# Reshaping a nanobody against a BrnT family toxin

How can a binder grip a surface that is both charged and greasy? On this bacterial BrnT family toxin, arginines and histidines lie among nonpolar side chains, spread over helices, strands and loops. A partner must cover the nonpolar patches without stranding polar groups away from water.

Target sequence: MRVTRNEAKNTANQKKHGVSFEDAQELLLSDGLHLVIFDEEHSLDEDRFISIGPIRRGLVLVVWTERDAERVRIISARWATPTERHIFHAHIGSQK

Starting nanobody: EVQLVESGGGLVQAGGSLRLSCVASGIIVSEYEMAWYRQPPGNERDWVATIHDDDTYYADSVKGRFTVSRDNAKNTLYLQMNSLEPEDTATYYCWDVYHQIWGQGTLVTVSS

A model of the two together, with the target as the first chain:
Amino acid sequence: MRVTRNEAKNTANQKKHGVSFEDAQELLLSDGLHLVIFDEEHSLDEDRFISIGPIRRGLVLVVWTERDAERVRIISARWATPTERHIFHAHIGSQK
Amino acid sequence: EVQLVESGGGLVQAGGSLRLSCVASGIIVSEYEMAWYRQPPGNERDWVATIHDDDTYYADSVKGRFTVSRDNAKNTLYLQMNSLEPEDTATYYCWDVYHQIWGQGTLVTVSS
């Protein structure tokens, strides 16, 4: 899997959310358990996904798209909200 | 190698209190999001509480009765459980969110 990103958007995302696309890439390339949600409402031209999971600095939510079978692009990233943390932990608890 | 060891479980009557401990090695607990889960007999693991930096979060079923905390000098995570109910009977696990490592668990049995 190759991860692509727009550096101008990365800078804006860091300023707005305090999370870099480097942080987001850490989640997307990790082997750990995380929650992946298909965002059907926003998947008109490209498949859009939401990942919720841990990086070293905390629990993040990453929005990304799949361009083709080998390439994904980071759209945005931010820290998980309390509700999203609850959803992540519920998902982990249901894993065996 | 990261290791988590829970202790403090036991048999307690309804309305009672227990404090669970989770001693960590191979990590510094204050640097990571840490959580408590519990597994009632014959059921899936349920999330109980999470601590990250100075923020704490609780499942609705334990809010107001349980408190998660840590002692950084002892590298130890705590779960203070008050007003225990029979429904709290479970094996309690601590969990390192980032490394995704579970402890071995400690059994809490609450009798009516």

All structures and outcomes here come from computer predictions, with nothing measured in an assay. Numbering runs sequentially along each chain, without an antibody scheme. Swapped residues always belong to the nanobody, and each mutant is compared with the parent, the best design so far.

## 1. Trp95, Val97 and Tyr98

In CDR3, Trp95 rests against the target's Phe88, His89 and Ile92, and Val97 against its Pro54. Tyr98 hydrogen-bonds to target Glu26 and lies against Ile55 and Arg56. What are Trp95 to Leu, Val97 to Met and Tyr98 to Asn likely to do to binding?

They are predicted to diminish it. No reliable bound structure emerges. Losing two large aromatic rings plausibly leaves too little surface to hold the loop against the target.

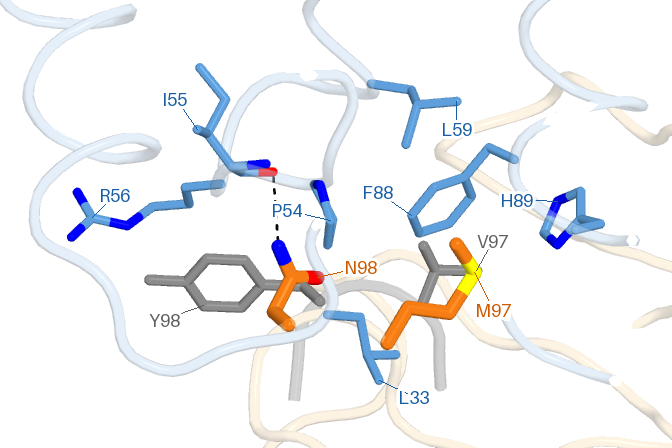
Val97 to Met and Tyr98 to Asn near target Pro54, Ile55 and Arg56, with old side chains gray, new ones orange and target residues blue. These views use one predicted model apiece and draw its polar contacts as dashes; the discussion ignores those that don't recur across predictions.

## 2. Tyr32 and Tyr98

Tyr32 in CDR1 hydrogen-bonds to the target's Arg56, which Tyr98 also touches. With Tyr32 to Asn and Tyr98 to Arg, where does the mutant land relative to the parent?

Far below it in predicted binding, with its placement uncertain. Arg98 might pair with target Glu26, but it would also bring positive charge beside Arg56 and give up a flat packing surface.

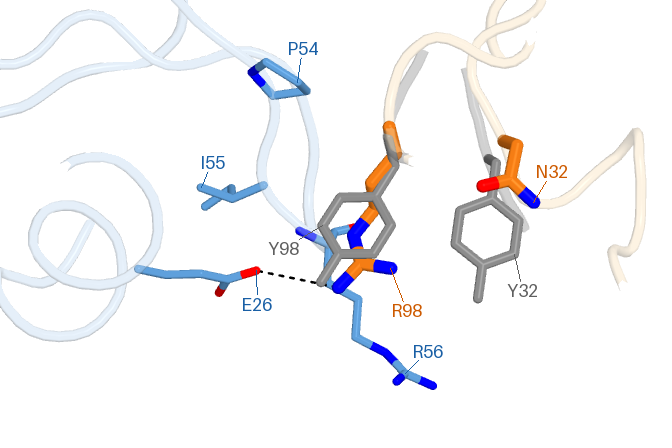
Tyr98 to Arg and Tyr32 to Asn, with target Glu26, Ile55 and Arg56.

## 3. Tyr32 and Glu33

Beside Tyr32 and its bond to target Arg56, Glu33 forms a salt bridge with the target's Arg85. After Tyr32 to Asp and Glu33 to Tyr, is binding stronger or weaker?

Weaker, as modelled. Asp32 gains a salt bridge to Arg56, and Tyr33 settles against target Gly58 and Leu59, while contacts with target Pro82 and Phe88 loosen elsewhere. The new pairing apparently cannot make up for losses that include the Arg85 bridge.

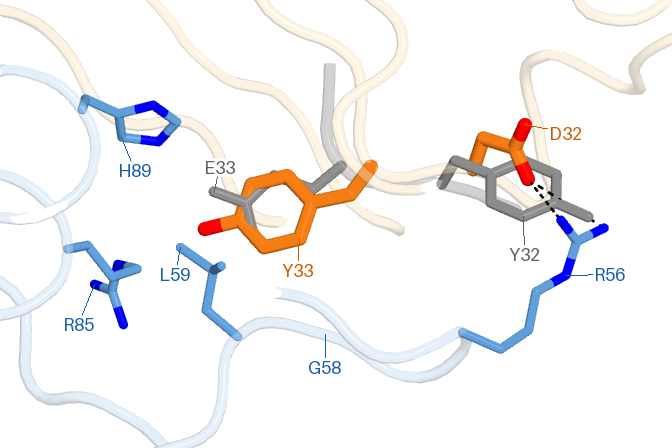
Glu33 to Tyr and Tyr32 to Asp, with target Arg56, Gly58, Leu59 and Arg85.

## 4. Glu31 and Glu33

Glu31 only grazes the target's Arg56, whereas Glu33 pairs with its Arg85. How does a mutant with Glu31 to Ile and Glu33 to Gln compare with the parent in affinity?

It is predicted to fall far short, and its position on the target is unresolved. Glutamine keeps glutamate's shape without its charge, so charge may matter at 33, although the swap at 31 removes an acid too.

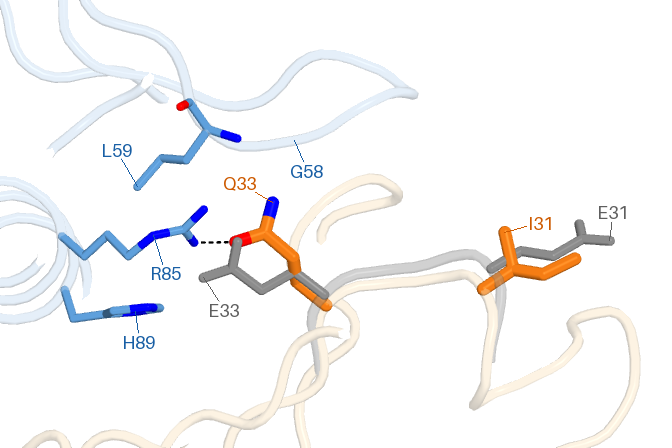
Glu33 to Gln and Glu31 to Ile, with target Leu59, Arg85 and His89.

## 5. His52 and Gln100

His52 in CDR2 brushes the target's Arg57, Gly58 and Arg85. Gln100 in CDR3 sits against target Gly32 and Leu33, hydrogen-bonding to the latter's backbone. Are His52 to Phe and Gln100 to Lys favorable changes?

No, the pair is computed to be strongly unfavorable, and no dependable complex forms. Lysine may be unable to reproduce the close fit and backbone bond of glutamine's amide, but this mutant cannot separate the swaps.

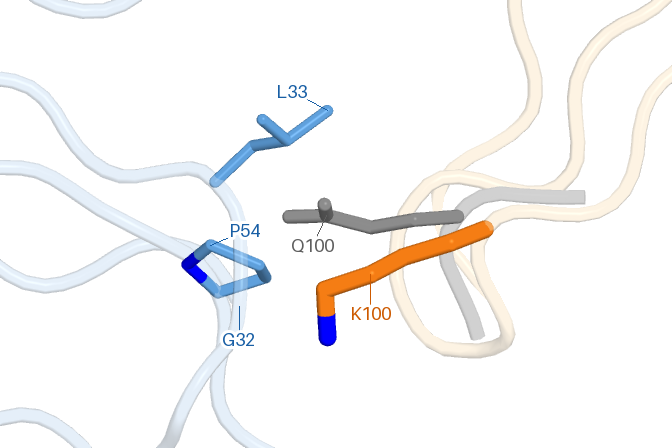
Gln100 to Lys, with target Gly32, Leu33 and Pro54.

## 6. Glu31 and His52

Both touch the target lightly, Glu31 at Arg56 and His52 around Arg57, Gly58 and Arg85. Will Glu31 to Asp with His52 to Phe bind worse?

Yes, worse in the prediction. Phe52 leans on target Gly58, but Asp31 makes no lasting contact, and the nanobody's Trp102 slips off target Ile92. The shorter acid may lack the reach to approach Arg56.

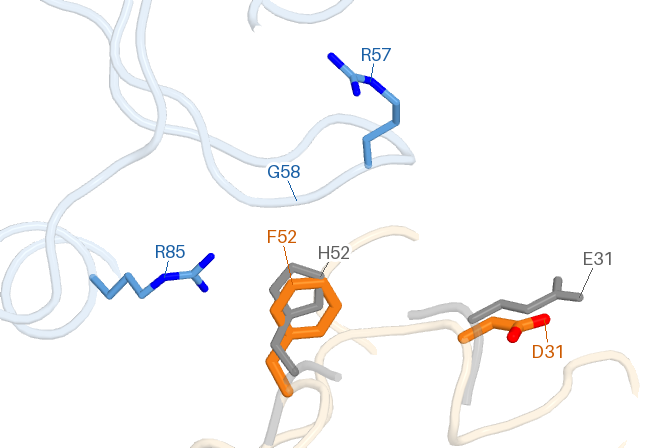
His52 to Phe and Glu31 to Asp, with target Arg57, Gly58 and Arg85.

## 7. His52 and Asp55

Near the lightly engaged His52, Asp55 has no steady partner on the target. What are His52 to Phe and Asp55 to Val likely to do to binding?

Likely almost nothing, by the prediction, so the parent stays. Phe52 lies against target Arg57 and Gly58, while Val55 remains unengaged. Phenylalanine seems tolerated, which shifts suspicion in mutants 5 and 6 toward Lys100 and Asp31.

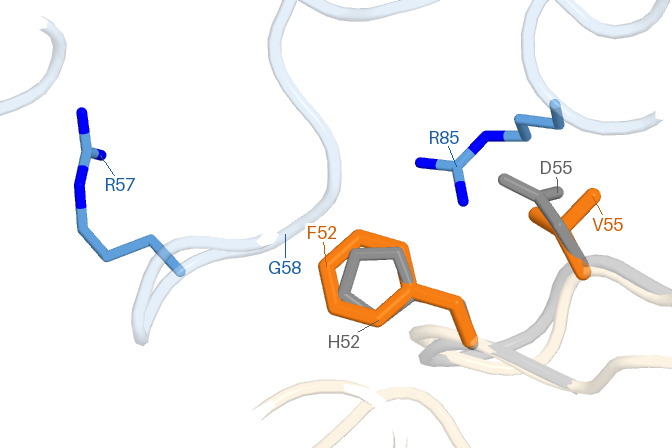
His52 to Phe and Asp55 to Val, with target Arg57, Gly58 and Arg85.

## 8. Thr50 and Tyr57

In CDR2, Thr50 hydrogen-bonds to the target's His89, and Tyr57 covers its Pro82 and Arg85. Where do Thr50 to Asp and Tyr57 to Trp land the mutant relative to the parent?

Above it in predicted binding, and this becomes the new parent. Asp50 keeps the bond to His89 and adds a salt bridge to Arg85, against which Trp57 also lies. Elsewhere, nanobody His52 settles on target Arg57, and Trp47 leaves target His86. Surrounding Arg85 with another acid and a broader ring plausibly helps, though neither swap is tested alone.

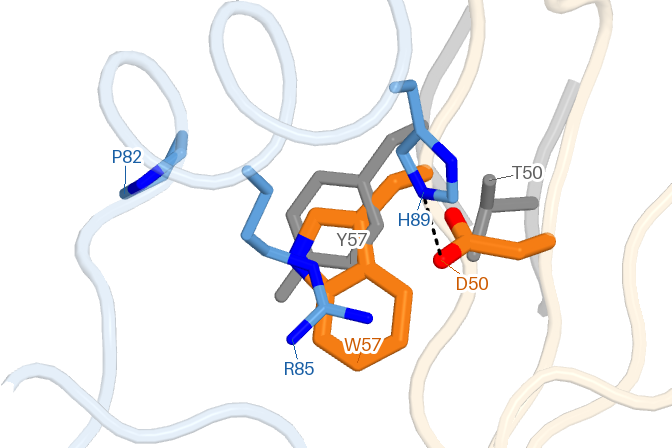
Thr50 to Asp and Tyr57 to Trp, with target Pro82, Arg85 and His89.

## 9. Tyr32 and Tyr98

In this parent, Tyr32 rests on the target's Arg56, and Tyr98 still spans its Glu26, Ile55 and Arg56. Do Tyr32 to His and Tyr98 to Asp make binding stronger or weaker?

Much weaker in the calculation, which finds no convincing arrangement. Aspartate at 98 would lose the ring's packing and could be repelled by target Glu26.

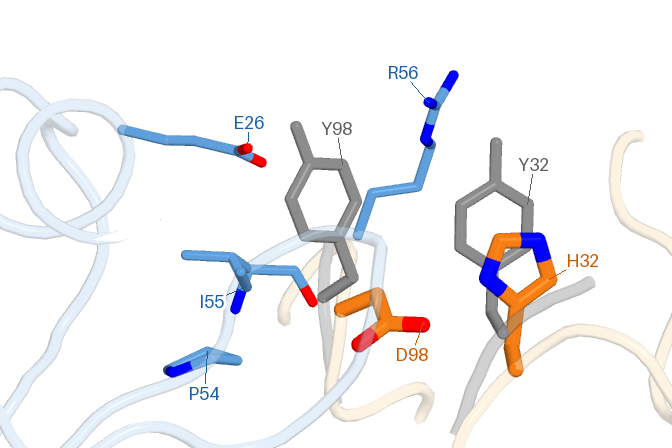
Tyr98 to Asp and Tyr32 to His, with target Glu26, Ile55 and Arg56.

## 10. Glu31 and Glu33

Glu31 now forms a salt bridge with the target's Arg56, while Glu33 pairs with its Arg85 and touches Leu59. How does Glu31 to Asp with Glu33 to Arg compare with the parent?

Its expected affinity falls far short. Asp31 loses hold of the target, and Arg33 still touches Leu59 but puts positive charge near Arg85. Both bridges vanish, and repulsion probably compounds the loss.

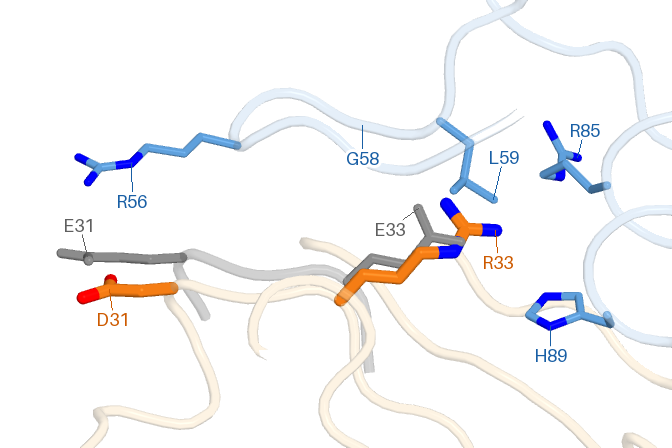
Glu33 to Arg and Glu31 to Asp, with target Arg56, Leu59 and Arg85.

## 11. Glu33 and His52

Glu33 engages the target's Arg85 and Leu59, and His52 leans on its Arg57. Are Glu33 to Ala and His52 to Met favorable for binding?

No, they are predicted to be unfavorable. Met52 preserves the Arg57 contact, but Ala33 reaches nothing consistently. The missing acid is the likelier cause, in line with the other replacements at 33.

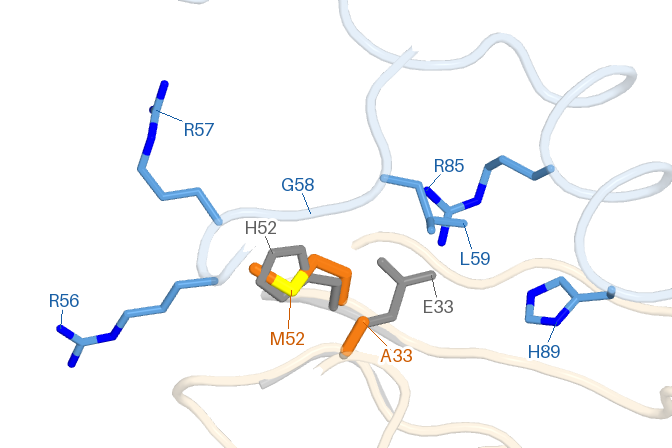
His52 to Met and Glu33 to Ala, with target Arg57, Leu59 and Arg85.

## 12. Trp95 and Tyr98

Trp95 covers the target's Phe88 and Ile92, and Tyr98 joins its Glu26, Ile55 and Arg56. Will Trp95 to Glu with Tyr98 to Gln bind worse?

Yes, far worse as computed, with no trustworthy pose. Both rings are gone, and pressing a carboxylate against a nonpolar patch would probably cost it its water with little in return.

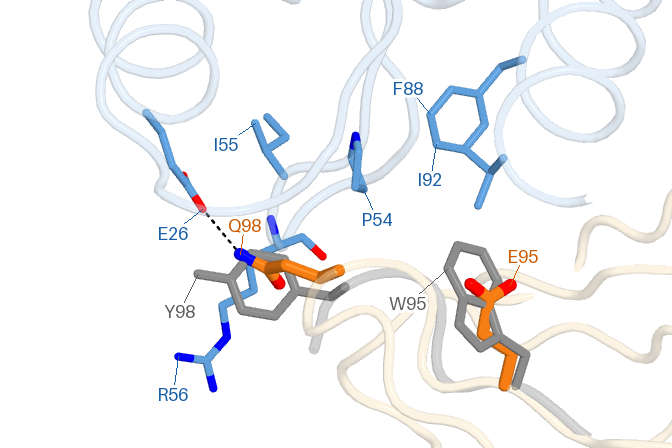
Tyr98 to Gln and Trp95 to Glu, with target Glu26, Arg56, Phe88 and Ile92.

## 13. Asp50 and Gln100

Asp50 links the target's Arg85 and His89, while Gln100 fits against its Gly32 and Leu33. What are Asp50 to Leu and Gln100 to Glu likely to do to binding?

They are expected to diminish it sharply, and the complex is left undefined. Leucine can make neither of Asp50's polar bonds, and glutamate lacks glutamine's hydrogen-bond donor. Either loss could be responsible.

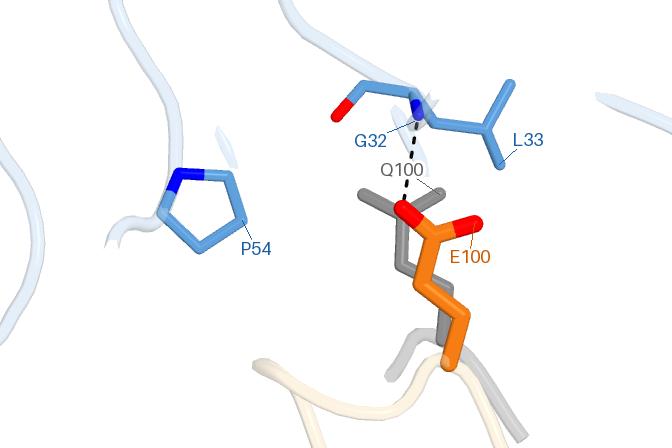
Gln100 to Glu, with target Gly32, Leu33 and Pro54.

## 14. Ala35 and Tyr98

Ala35, at the end of CDR1, just reaches the target's His89, and Tyr98 bonds to its Glu26. Where does Ala35 to Tyr with Tyr98 to Phe land relative to the parent?

Far below it in modelled binding, without a settled structure. Phenylalanine keeps the ring but lacks the hydroxyl suited to Glu26. A bulky Tyr35 could also crowd His89, so the hydroxyl's value remains uncertain.

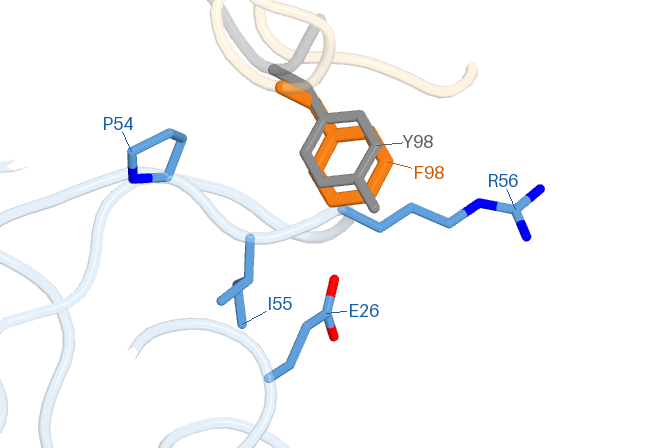
Tyr98 to Phe, with target Glu26, Ile55 and Arg56.

## 15. Tyr32 and Val97

Tyr32 lies on the target's Arg56, and Val97 on its Pro54 and Leu59. With Tyr32 to Arg and Val97 to Ile, is binding stronger or weaker?

Weaker, the prediction says. Ile97 extends its packing to target Phe88, but Arg32 brings like charge near Arg56, and contacts with target Gly93 and Ile92, plus Glu33's with Leu59, fade. Repulsion or the extra bulk may nudge the nanobody out of position.

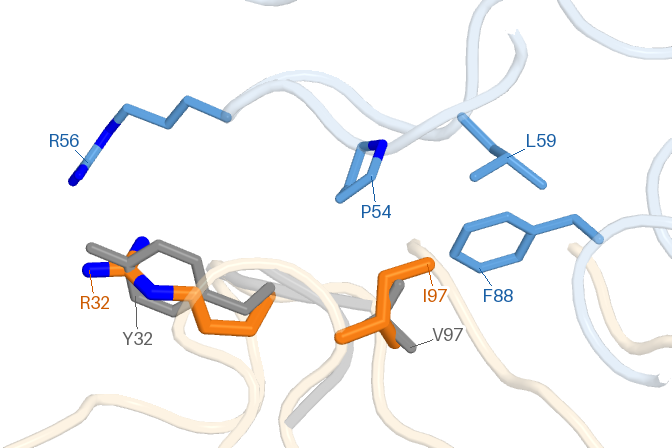
Val97 to Ile and Tyr32 to Arg, with target Pro54, Arg56, Leu59 and Phe88.

## 16. Tyr32 and Val97

Again Tyr32 starts against target Arg56, and Val97 against Pro54 and Leu59. How does Tyr32 to Leu with Val97 to Ala compare with the parent?

It matches the parent closely in predicted affinity and is not carried forward. Leu32 merely skims Arg56, as Ala97 does Pro54. Neither original side chain seems essential, which points toward position 98 in mutants 2 and 9.

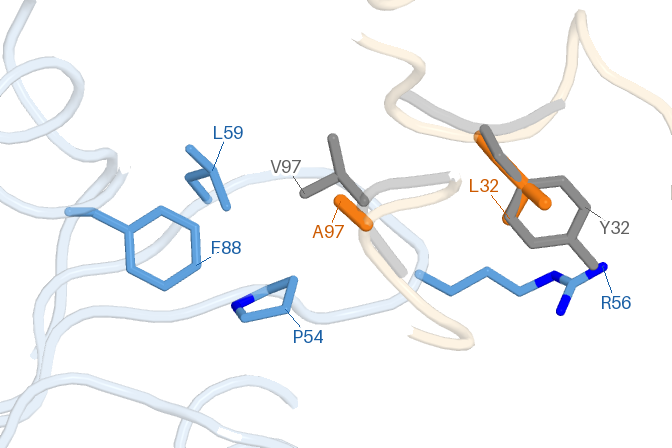
Val97 to Ala and Tyr32 to Leu, with target Pro54, Arg56 and Leu59.

## 17. His52, Asp53 and Asp54

His52 touches the target's Arg57, while its CDR2 neighbors Asp53 and Asp54 make no stable contact. Are His52 to Phe, Asp53 to Ala and Asp54 to Glu favorable?

Yes, they are predicted to be, and all three pass into the new parent. Phe52 covers target Arg57 and Gly58, while Ala53 and Glu54 stay unengaged. Nanobody Trp47 regains target His86, and Glu33 leaves Leu59. Since Phe52 brought no gain in earlier combinations, the contacts do not fully explain this one.

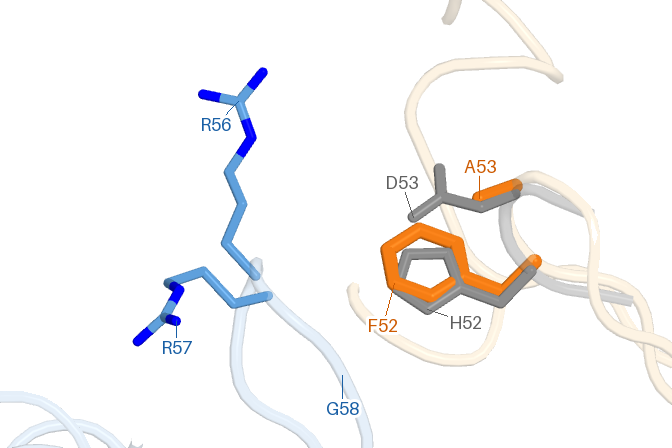
His52 to Phe and Asp53 to Ala, with target Arg56, Arg57 and Gly58.

## 18. Tyr32 and His99

Tyr32 rests on the target's Arg56, and His99 in CDR3 has no regular partner. Will Tyr32 to Glu with His99 to Arg bind worse?

No, better in the prediction, so this mutant becomes the parent. Glu32 only brushes Arg56, and Arg99 actually places positive charge near it. The acid might offset that charge, but the contacts give no clear reason for the gain.

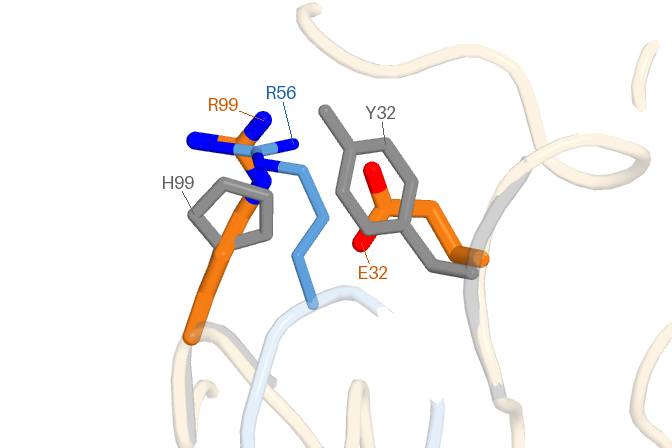
Tyr32 to Glu and His99 to Arg, with target Arg56.

## 19. Phe52, Val97 and Tyr98

Phe52 covers the target's Arg57 and Gly58, Val97 meets its Pro54, and Tyr98 holds its Glu26, Ile55 and Arg56. What are Phe52 to Glu, Val97 to Trp and Tyr98 to Lys likely to do to binding?

They are predicted to diminish it greatly, and no credible pose results. Trp97 may be too large for its space, while the other swaps trade packed rings for flexible, charged chains.

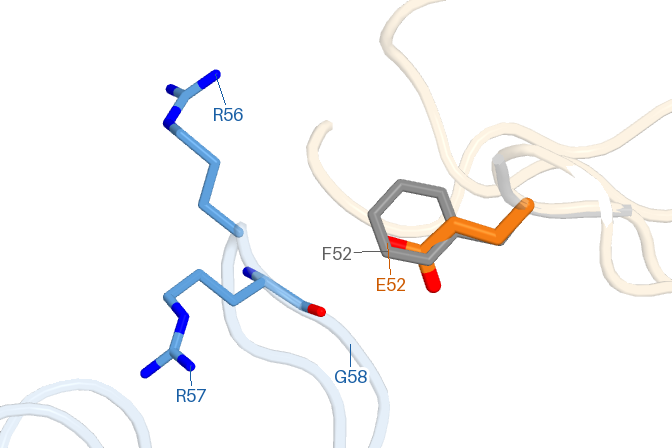
Phe52 to Glu, with the mutant laid onto the parent's pose beside target Arg56, Arg57 and Gly58.

## Which design comes out best?

Mutant 18 does, with far better predicted binding than the start and a confidently modelled interface. It carries Tyr32 to Glu, Thr50 to Asp, His52 to Phe, Asp53 to Ala, Asp54 to Glu, Tyr57 to Trp and His99 to Arg.

Final nanobody: EVQLVESGGGLVQAGGSLRLSCVASGIIVSEEEMAWYRQPPGNERDWVADIFAEDTWYADSVKGRFTVSRDNAKNTLYLQMNSLEPEDTATYYCWDVYRQIWGQGTLVTVSS

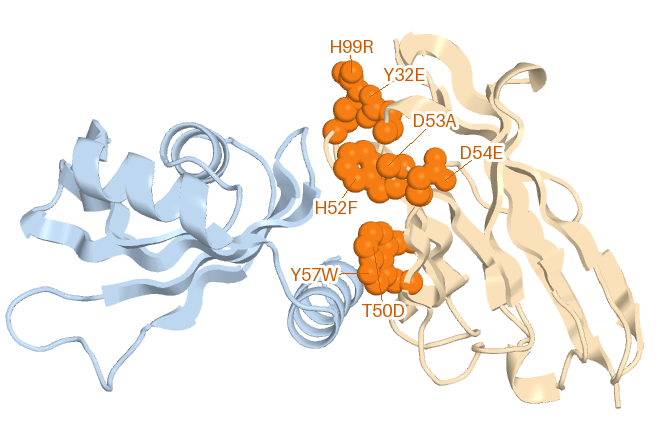
The final complex, with the target pale blue, the nanobody pale orange and side chains that differ from the start as orange spheres.

## What does this target want from a binder?

The predictions favor acids at binder positions 33 and 50 for the target's Arg85, with Asp50 also bonding to His89 and a broad aromatic at 57 lying against that arginine. In CDR3, they favor Trp95 on target Phe88 and Ile92, Tyr98 between target Glu26 and Arg56, and the neutral amide of Gln100 at the backbone of target Leu33. Every mutant replacing Glu33, Trp95, Tyr98 or Gln100 fares worse, though always with other swaps alongside.

The nanobody's framework residues Tyr37, Glu44, Arg45, Trp47 and Trp102 line the target helix from His86 to Ser94, but are never varied. Binder position 32 accepts leucine or glutamate, 52 suits phenylalanine, and 97 seems best kept small.

The predictions discourage positive charge facing target Arg85, shortening or removing the binder's Glu31, and replacing the CDR3 aromatics with polar side chains. Charge near target Arg56 is less clear-cut, since Arg32 appears in a poorer design and Arg99 in the best.